The binder covers a helical surface on a hemerythrin-like domain-containing protein from Aquaspirillaceae, where exposed isoleucines and threonines lie among charged side chains, mostly glutamates.

Target sequence: MLPSEPLASPAAASFDAPLDMLTTCHQKVLRFCAQLEKLPGYLDTHGITPTVVTTLEGVLRYFDVAGPLHHADEERDLFPLLAQRAPDSQPLLTEIAIEHITLEGMWSRLREQLQAVNAGEAQALDVHLSQAFVQRYRAHIDHEENQLLPLAHQLLSADELEQIGDTMSARRRD

The starting design is a 71-residue minibinder: MTFSERLKGLGLSKSTLKMVRQQVAKVEPGIYLSDSLTIDDMISILRKKLTDDQLDNFAYIAEEVKKRLFP

Computed backbone of the complex, before any changes:
Amino acid sequence: MLPSEPLASPAAASFDAPLDMLTTCHQKVLRFCAQLEKLPGYLDTHGITPTVVTTLEGVLRYFDVAGPLHHADEERDLFPLLAQRAPDSQPLLTEIAIEHITLEGMWSRLREQLQAVNAGEAQALDVHLSQAFVQRYRAHIDHEENQLLPLAHQLLSADELEQIGDTMSARRRD
Amino acid sequence: MTFSERLKGLGLSKSTLKMVRQQVAKVEPGIYLSDSLTIDDMISILRKKLTDDQLDNFAYIAEEVKKRLFP
């Protein structure tokens, strides 16, 4: 059985608490990764069902839109303030940005396969690509949760967090 | 443009290119390079070990690092 989306988003995951919002985004990514992990086997067993189509559309919409926004929140809003506050964090920030670029490239390849299945042009997914994408994304989220976000909680002022929240909100208004 | 031309034109440091190598190695295991290599030595080894598609992906990542972090 494919996992379903959560029924409601908590109000505490607002742009007034931008670091909590980033963690909420990580939790959403993990839920979509769980769907991706199961999708090749489900497709192989059941074919292209309405459940598969609904899952494909949700995964495609999320990684095409929310993923790039999340990376931009970190790279454009968070990283400059962290680098200013802790210049010796720059190797960590560079490593995470490289992870973003790598995941975006893997997504580009996986997306093409998912679109082909959604269009009825393909009947299967490359399980190695989907598993590699999920594995790398999970490791990336662990990296951010264990290294990046604790640093941000330690170093950033209330005023800097407010600035981040305002910019994150503005990025989404259009 | 060749792989070598793409990488040399970026002006990225050895340490930044090392980080790209390490990230690529997590996806495509079997790539091992000494930390003491020159950029030219690194390029030579990568050209010997990677397929054309893998080289293009490596160059793409390096180009995006330049664009996003070191414009």

All structures and effects on binding described here are computed by a model, not measured.

The binder initially meets the target with helices 2 and 4. On helix 2, M19 rests against target P91, T94 and E95, Q23 against I98, E99 and T102, and K26 and V27 against R136. On helix 4, I61, E64 and V65 cover target I98 and I101, L69 meets T94 and A97, and R68 forms salt bridges with E75 and E104. Throughout, residues numbered 75 or higher are the target's, and the rest are the binder's.

The first candidate, V27->T, N57->P and E64->Q, ranks far worse than the start and has no reliable pose. V27 had touched target M106 and R136, and E64 had touched I101. N57 made no steady contact, but proline there may distort helix 4.

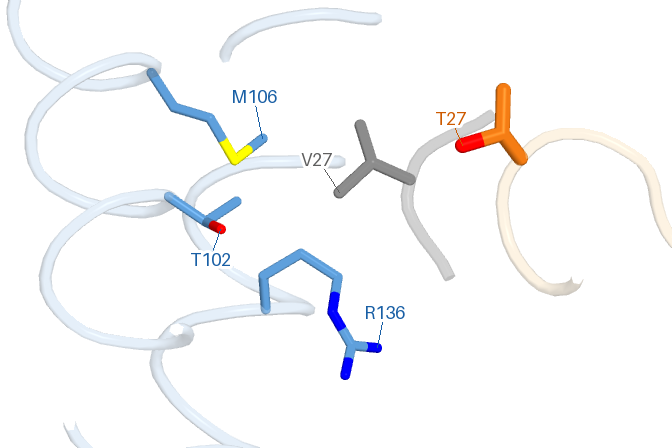
V27->T near target T102, M106 and R136, with the old side chain gray, the new one orange and target residues blue. Here and below, any dashes link polar atoms that lie close in one sampled model; the description keeps to bonds found in a majority of the models.

Q23->A, V65->A and R68->F are together predicted to be very harmful. The binder adopts a different pose, with F68 against target M106, H128, L129 and A132, and the salt bridges to E75 and E104 gone. The alanines also offer less surface to pack around I98.

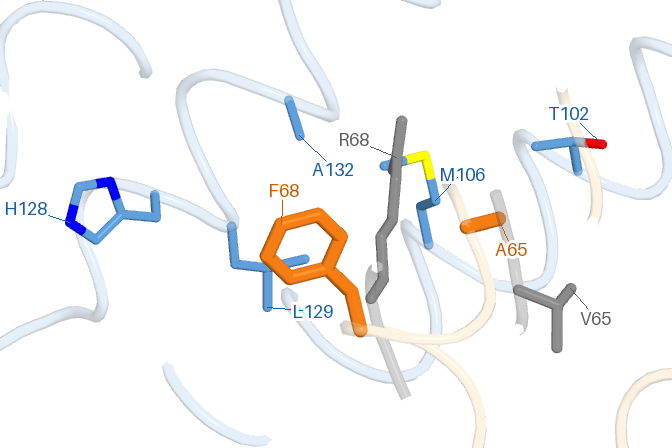
R68->F and V65->A with target T102, M106, H128, L129 and A132.

With M19->Y, V20->A and F70->D, the design ranks far worse and cannot be placed with confidence. V20 and F70 only grazed the target, whereas M19 lay across P91, T94 and E95, where a rigid ring may fit less readily than methionine.

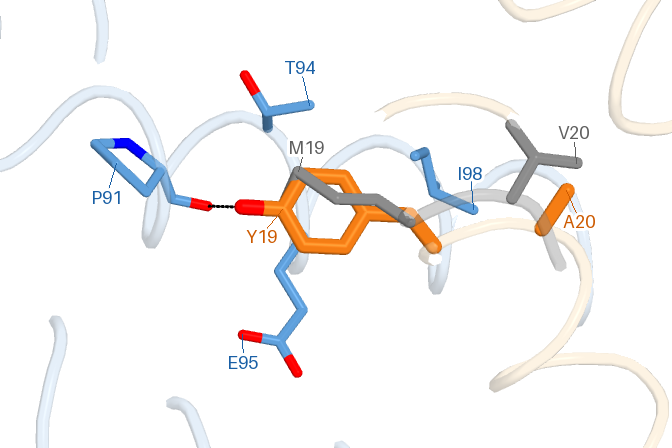
M19->Y and V20->A beside target P91, T94, E95 and I98.

Combining V20->K, Q23->I and R68->K also ranks far worse, leaving the pose uncertain. Lysine keeps the charge of R68 but lacks its broad guanidinium group, which may be needed to span E75 and E104. K20 would also bring a charge near hydrophobic I98.

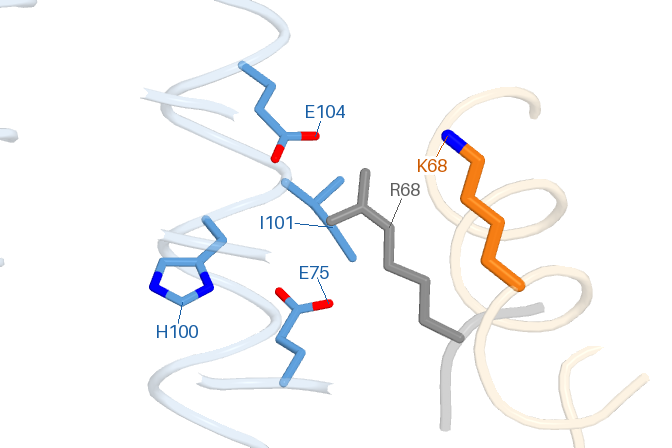
R68->K among target E75, H100, I101 and E104.

The set K26->E, I61->Y and E64->M is predicted to do considerable harm. Glutamate could in principle relieve the repulsion between K26 and target R136, but no dependable pose emerges. Replacing two side chains that covered I101 may cost more than that relief offers.

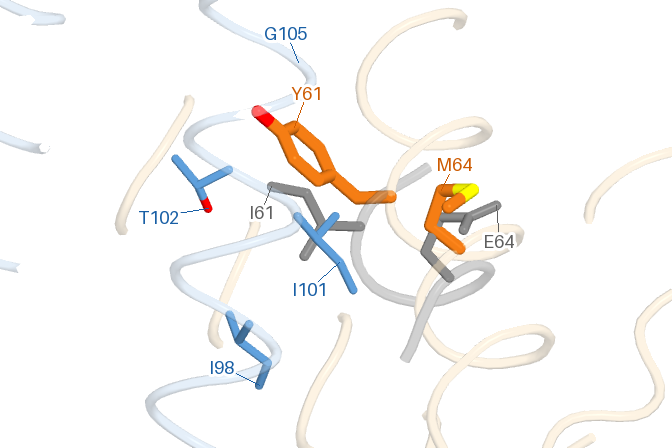
I61->Y and E64->M with target I98, I101, T102 and G105.

A candidate carrying R68->H, L69->V and F70->Q ranks far worse, again without a trustworthy placement. Histidine is short and mostly neutral, probably a poor partner for the two glutamates, and valine may not reach T94 and A97 as leucine did.

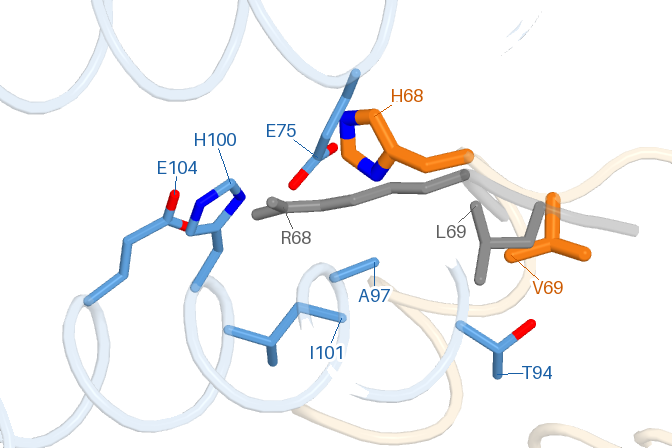
R68->H and L69->V near target E75, T94, A97, H100, I101 and E104.

Q23->I, E64->V and F70->K are predicted to be very harmful, and the binder's position is unresolved even with R68 intact. The residues that touched I98, E99, T102 and I101 become beta-branched, which may suit their helices and partly polar surroundings less well.

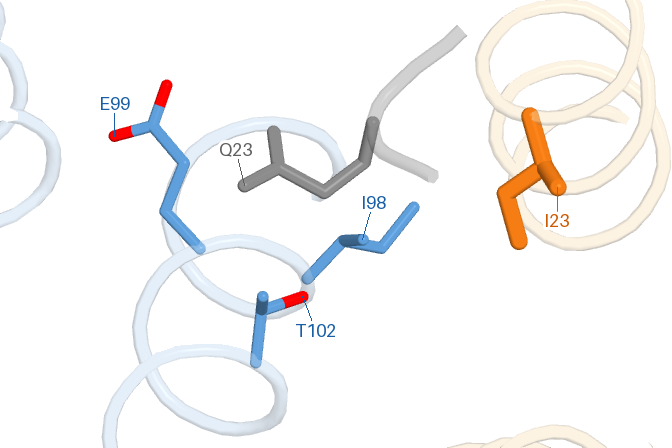
Q23->I beside target I98, E99 and T102.

Making Q23->L, K26->E and R68->M together ranks far worse and yields no credible pose. Methionine cannot replace the salt bridges of R68, and the binder loses positive charge opposite an acidic surface, a plausible source of the drop.

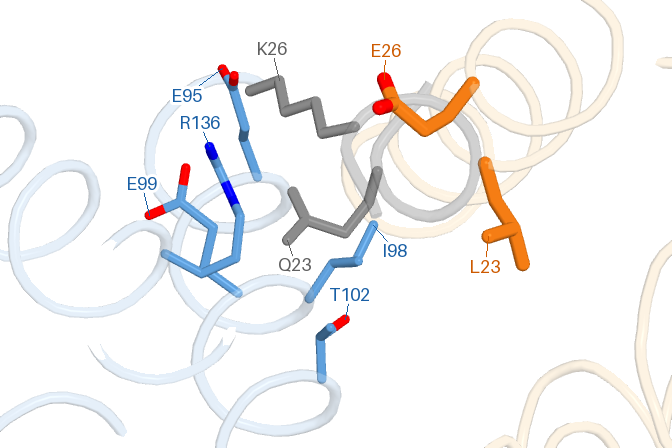
Q23->L and K26->E with target E95, I98, E99, T102 and R136.

The combination Q23->R, D41->E and K67->E ranks better and becomes the working design. R23 keeps the contacts with I98 and E99 and adds a salt bridge to E99, though it sits near the like charge of R136. Binder K26 and V27 no longer touch R136, while I61 gains I98 and F70 gains Q90. Positions 41 and 67 make no steady contact, so R23 is the likeliest contributor, although it is not tested alone.

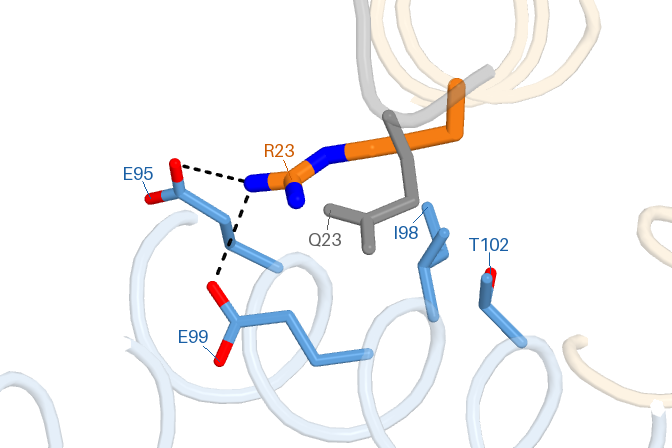
Q23->R near target E95, I98, E99 and T102.

Adding K14->E, R21->I and S44->E ranks far better, and all three are carried into the working design. These positions on helices 2 and 3 have no steady target contact before or after, so their own contacts do not explain the gain. The interface does shift: R23 leaves I98 and its salt bridge with E99 to lie against P91, T94 and E95, while M19 releases E95. Altered charge or helix stability may change how helix 2 sits.

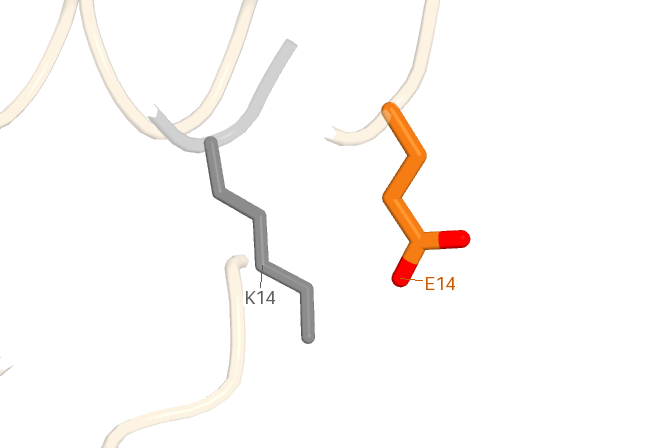
K14->E, with no target residue near enough to be drawn.

Against this working design, V20->R, K26->R and E28->D rank far worse. R26 retains the salt bridge that K26 now makes with target E95, and D28 retains that of E28 with R136. R20 settles on T94, but R23 loses P91 and T94, and I61 loses I101. The added arginine may crowd R23, and new contacts elsewhere apparently do not compensate.

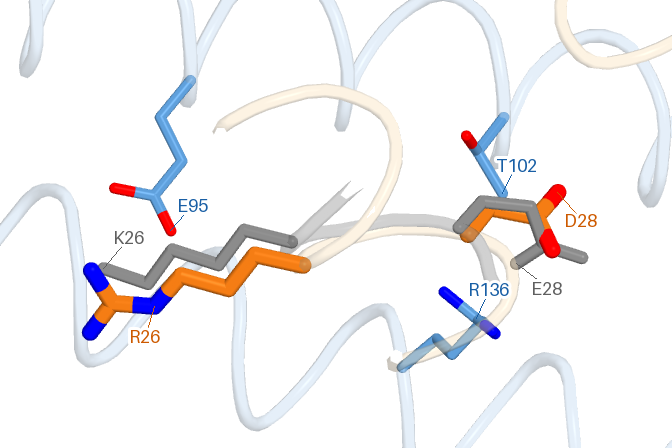
E28->D and K26->R with target E95, T102 and R136.

The prediction for V27->H, L69->M and F70->Q is that they are very harmful. V27 had packed against E95 and I98 and made a backbone hydrogen bond to R136, whereas histidine only brushes the surface. M69 keeps F79 and A97 but trades T94 for L93. Q70 loses Q90, and the salt bridge from E28 to R136 disappears, suggesting that both ends of the interface loosen.

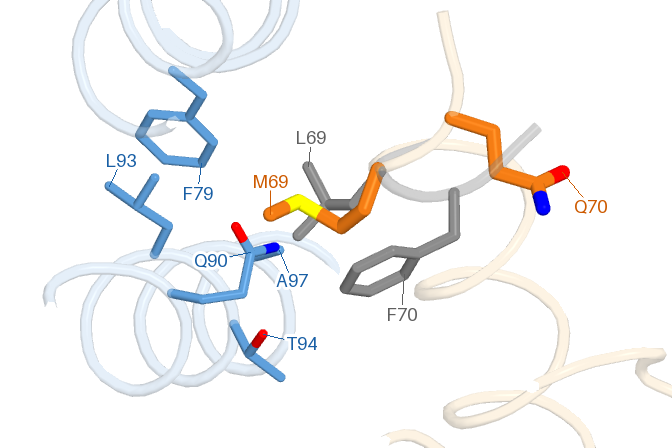
L69->M and F70->Q beside target F79, Q90, L93, T94 and A97.

With K26->L, E64->W and L69->I, the candidate ranks far worse. L26 gives up the salt bridge to E95 and finds no steady contact in return, which may be the main cost. Tryptophan, for all its bulk, touches only I101, as glutamate did, and I69 exchanges T94 for L93.

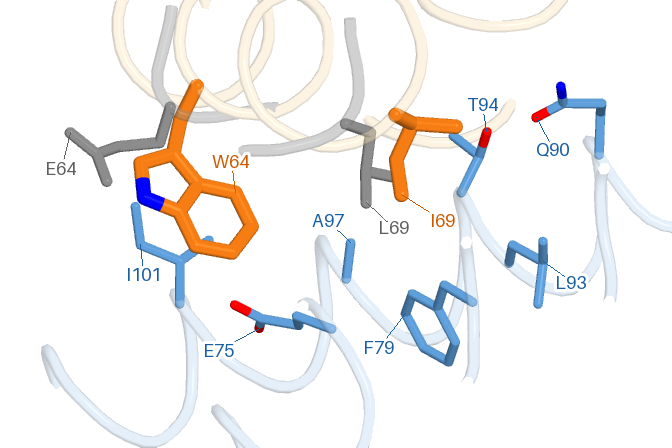
L69->I and E64->W among target E75, F79, Q90, L93, T94, A97 and I101.

V24->Y, R68->V and L69->Y are predicted to be strongly harmful, and no pose is convincing. Valine cannot pair with E75 or E104, and tyrosines may be too large where V24 met I98 and L69 met F79, T94 and A97.

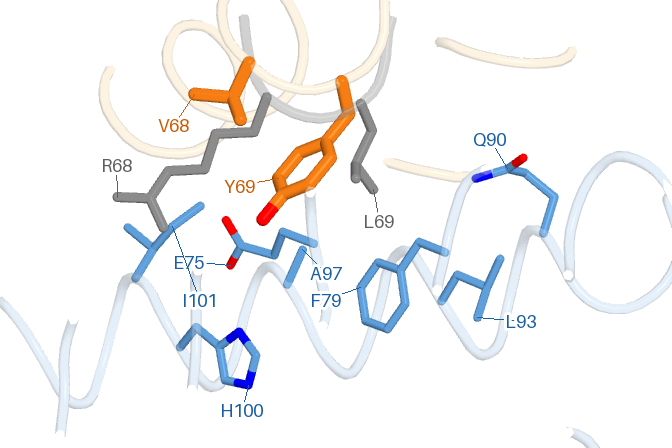
L69->Y and R68->V with target E75, F79, Q90, L93, A97, H100 and I101.

The changes M19->F, R68->T and F70->Y rank far worse, with the binder's placement in doubt. Threonine removes the arginine's charge and reach, while the other two changes may disturb the packing on P91, T94 and Q90.

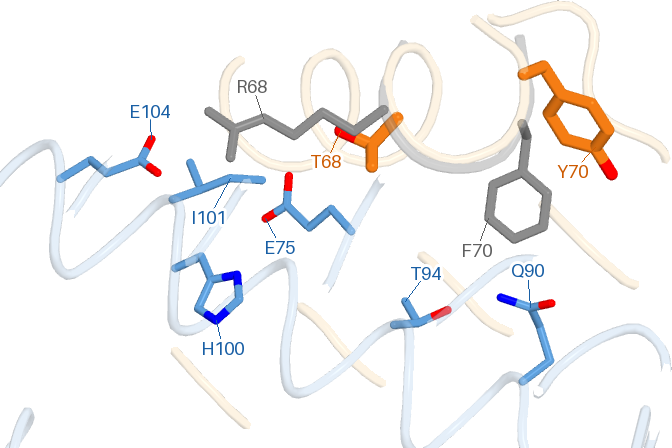
R68->T and F70->Y near target E75, Q90, T94, H100, I101 and E104.

The best design overall carries K14->E, R21->I, Q23->R, D41->E, S44->E and K67->E. It ranks far better than the start, and its interface is predicted with confidence.

Final sequence: MTFSERLKGLGLSESTLKMVIQRVAKVEPGIYLSDSLTIDEMIEILRKKLTDDQLDNFAYIAEEVKERLFP

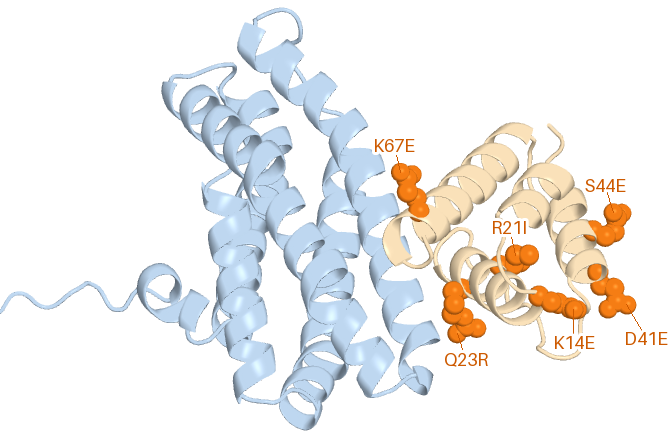
The whole final complex, with the target pale blue, the binder pale orange and side chains that differ from the start as orange spheres.

The predictions favor a binder that covers target I98 and I101 with compact aliphatic side chains, here V24, V27, I61 and V65, helped by the stem of E64. Alongside, they favor leucine at 69 against F79, T94 and A97, methionine at 19 against P91 and T94, and phenylalanine at 70 against Q90. Around this packing they favor complementary charges: arginine at 68 for E75 and E104, positive side chains at 23 and 26 for E95, and an acid at 28 for R136. Positions outside the interface also deserve attention, since the largest predicted gain comes from a set of them.

The predictions argue against replacing R68, stripping the positive charge from 26, or putting large rings in place of the aliphatic contacts. Every candidate that does so ranks far worse, although each carries other changes, so the cost of any single substitution remains an inference.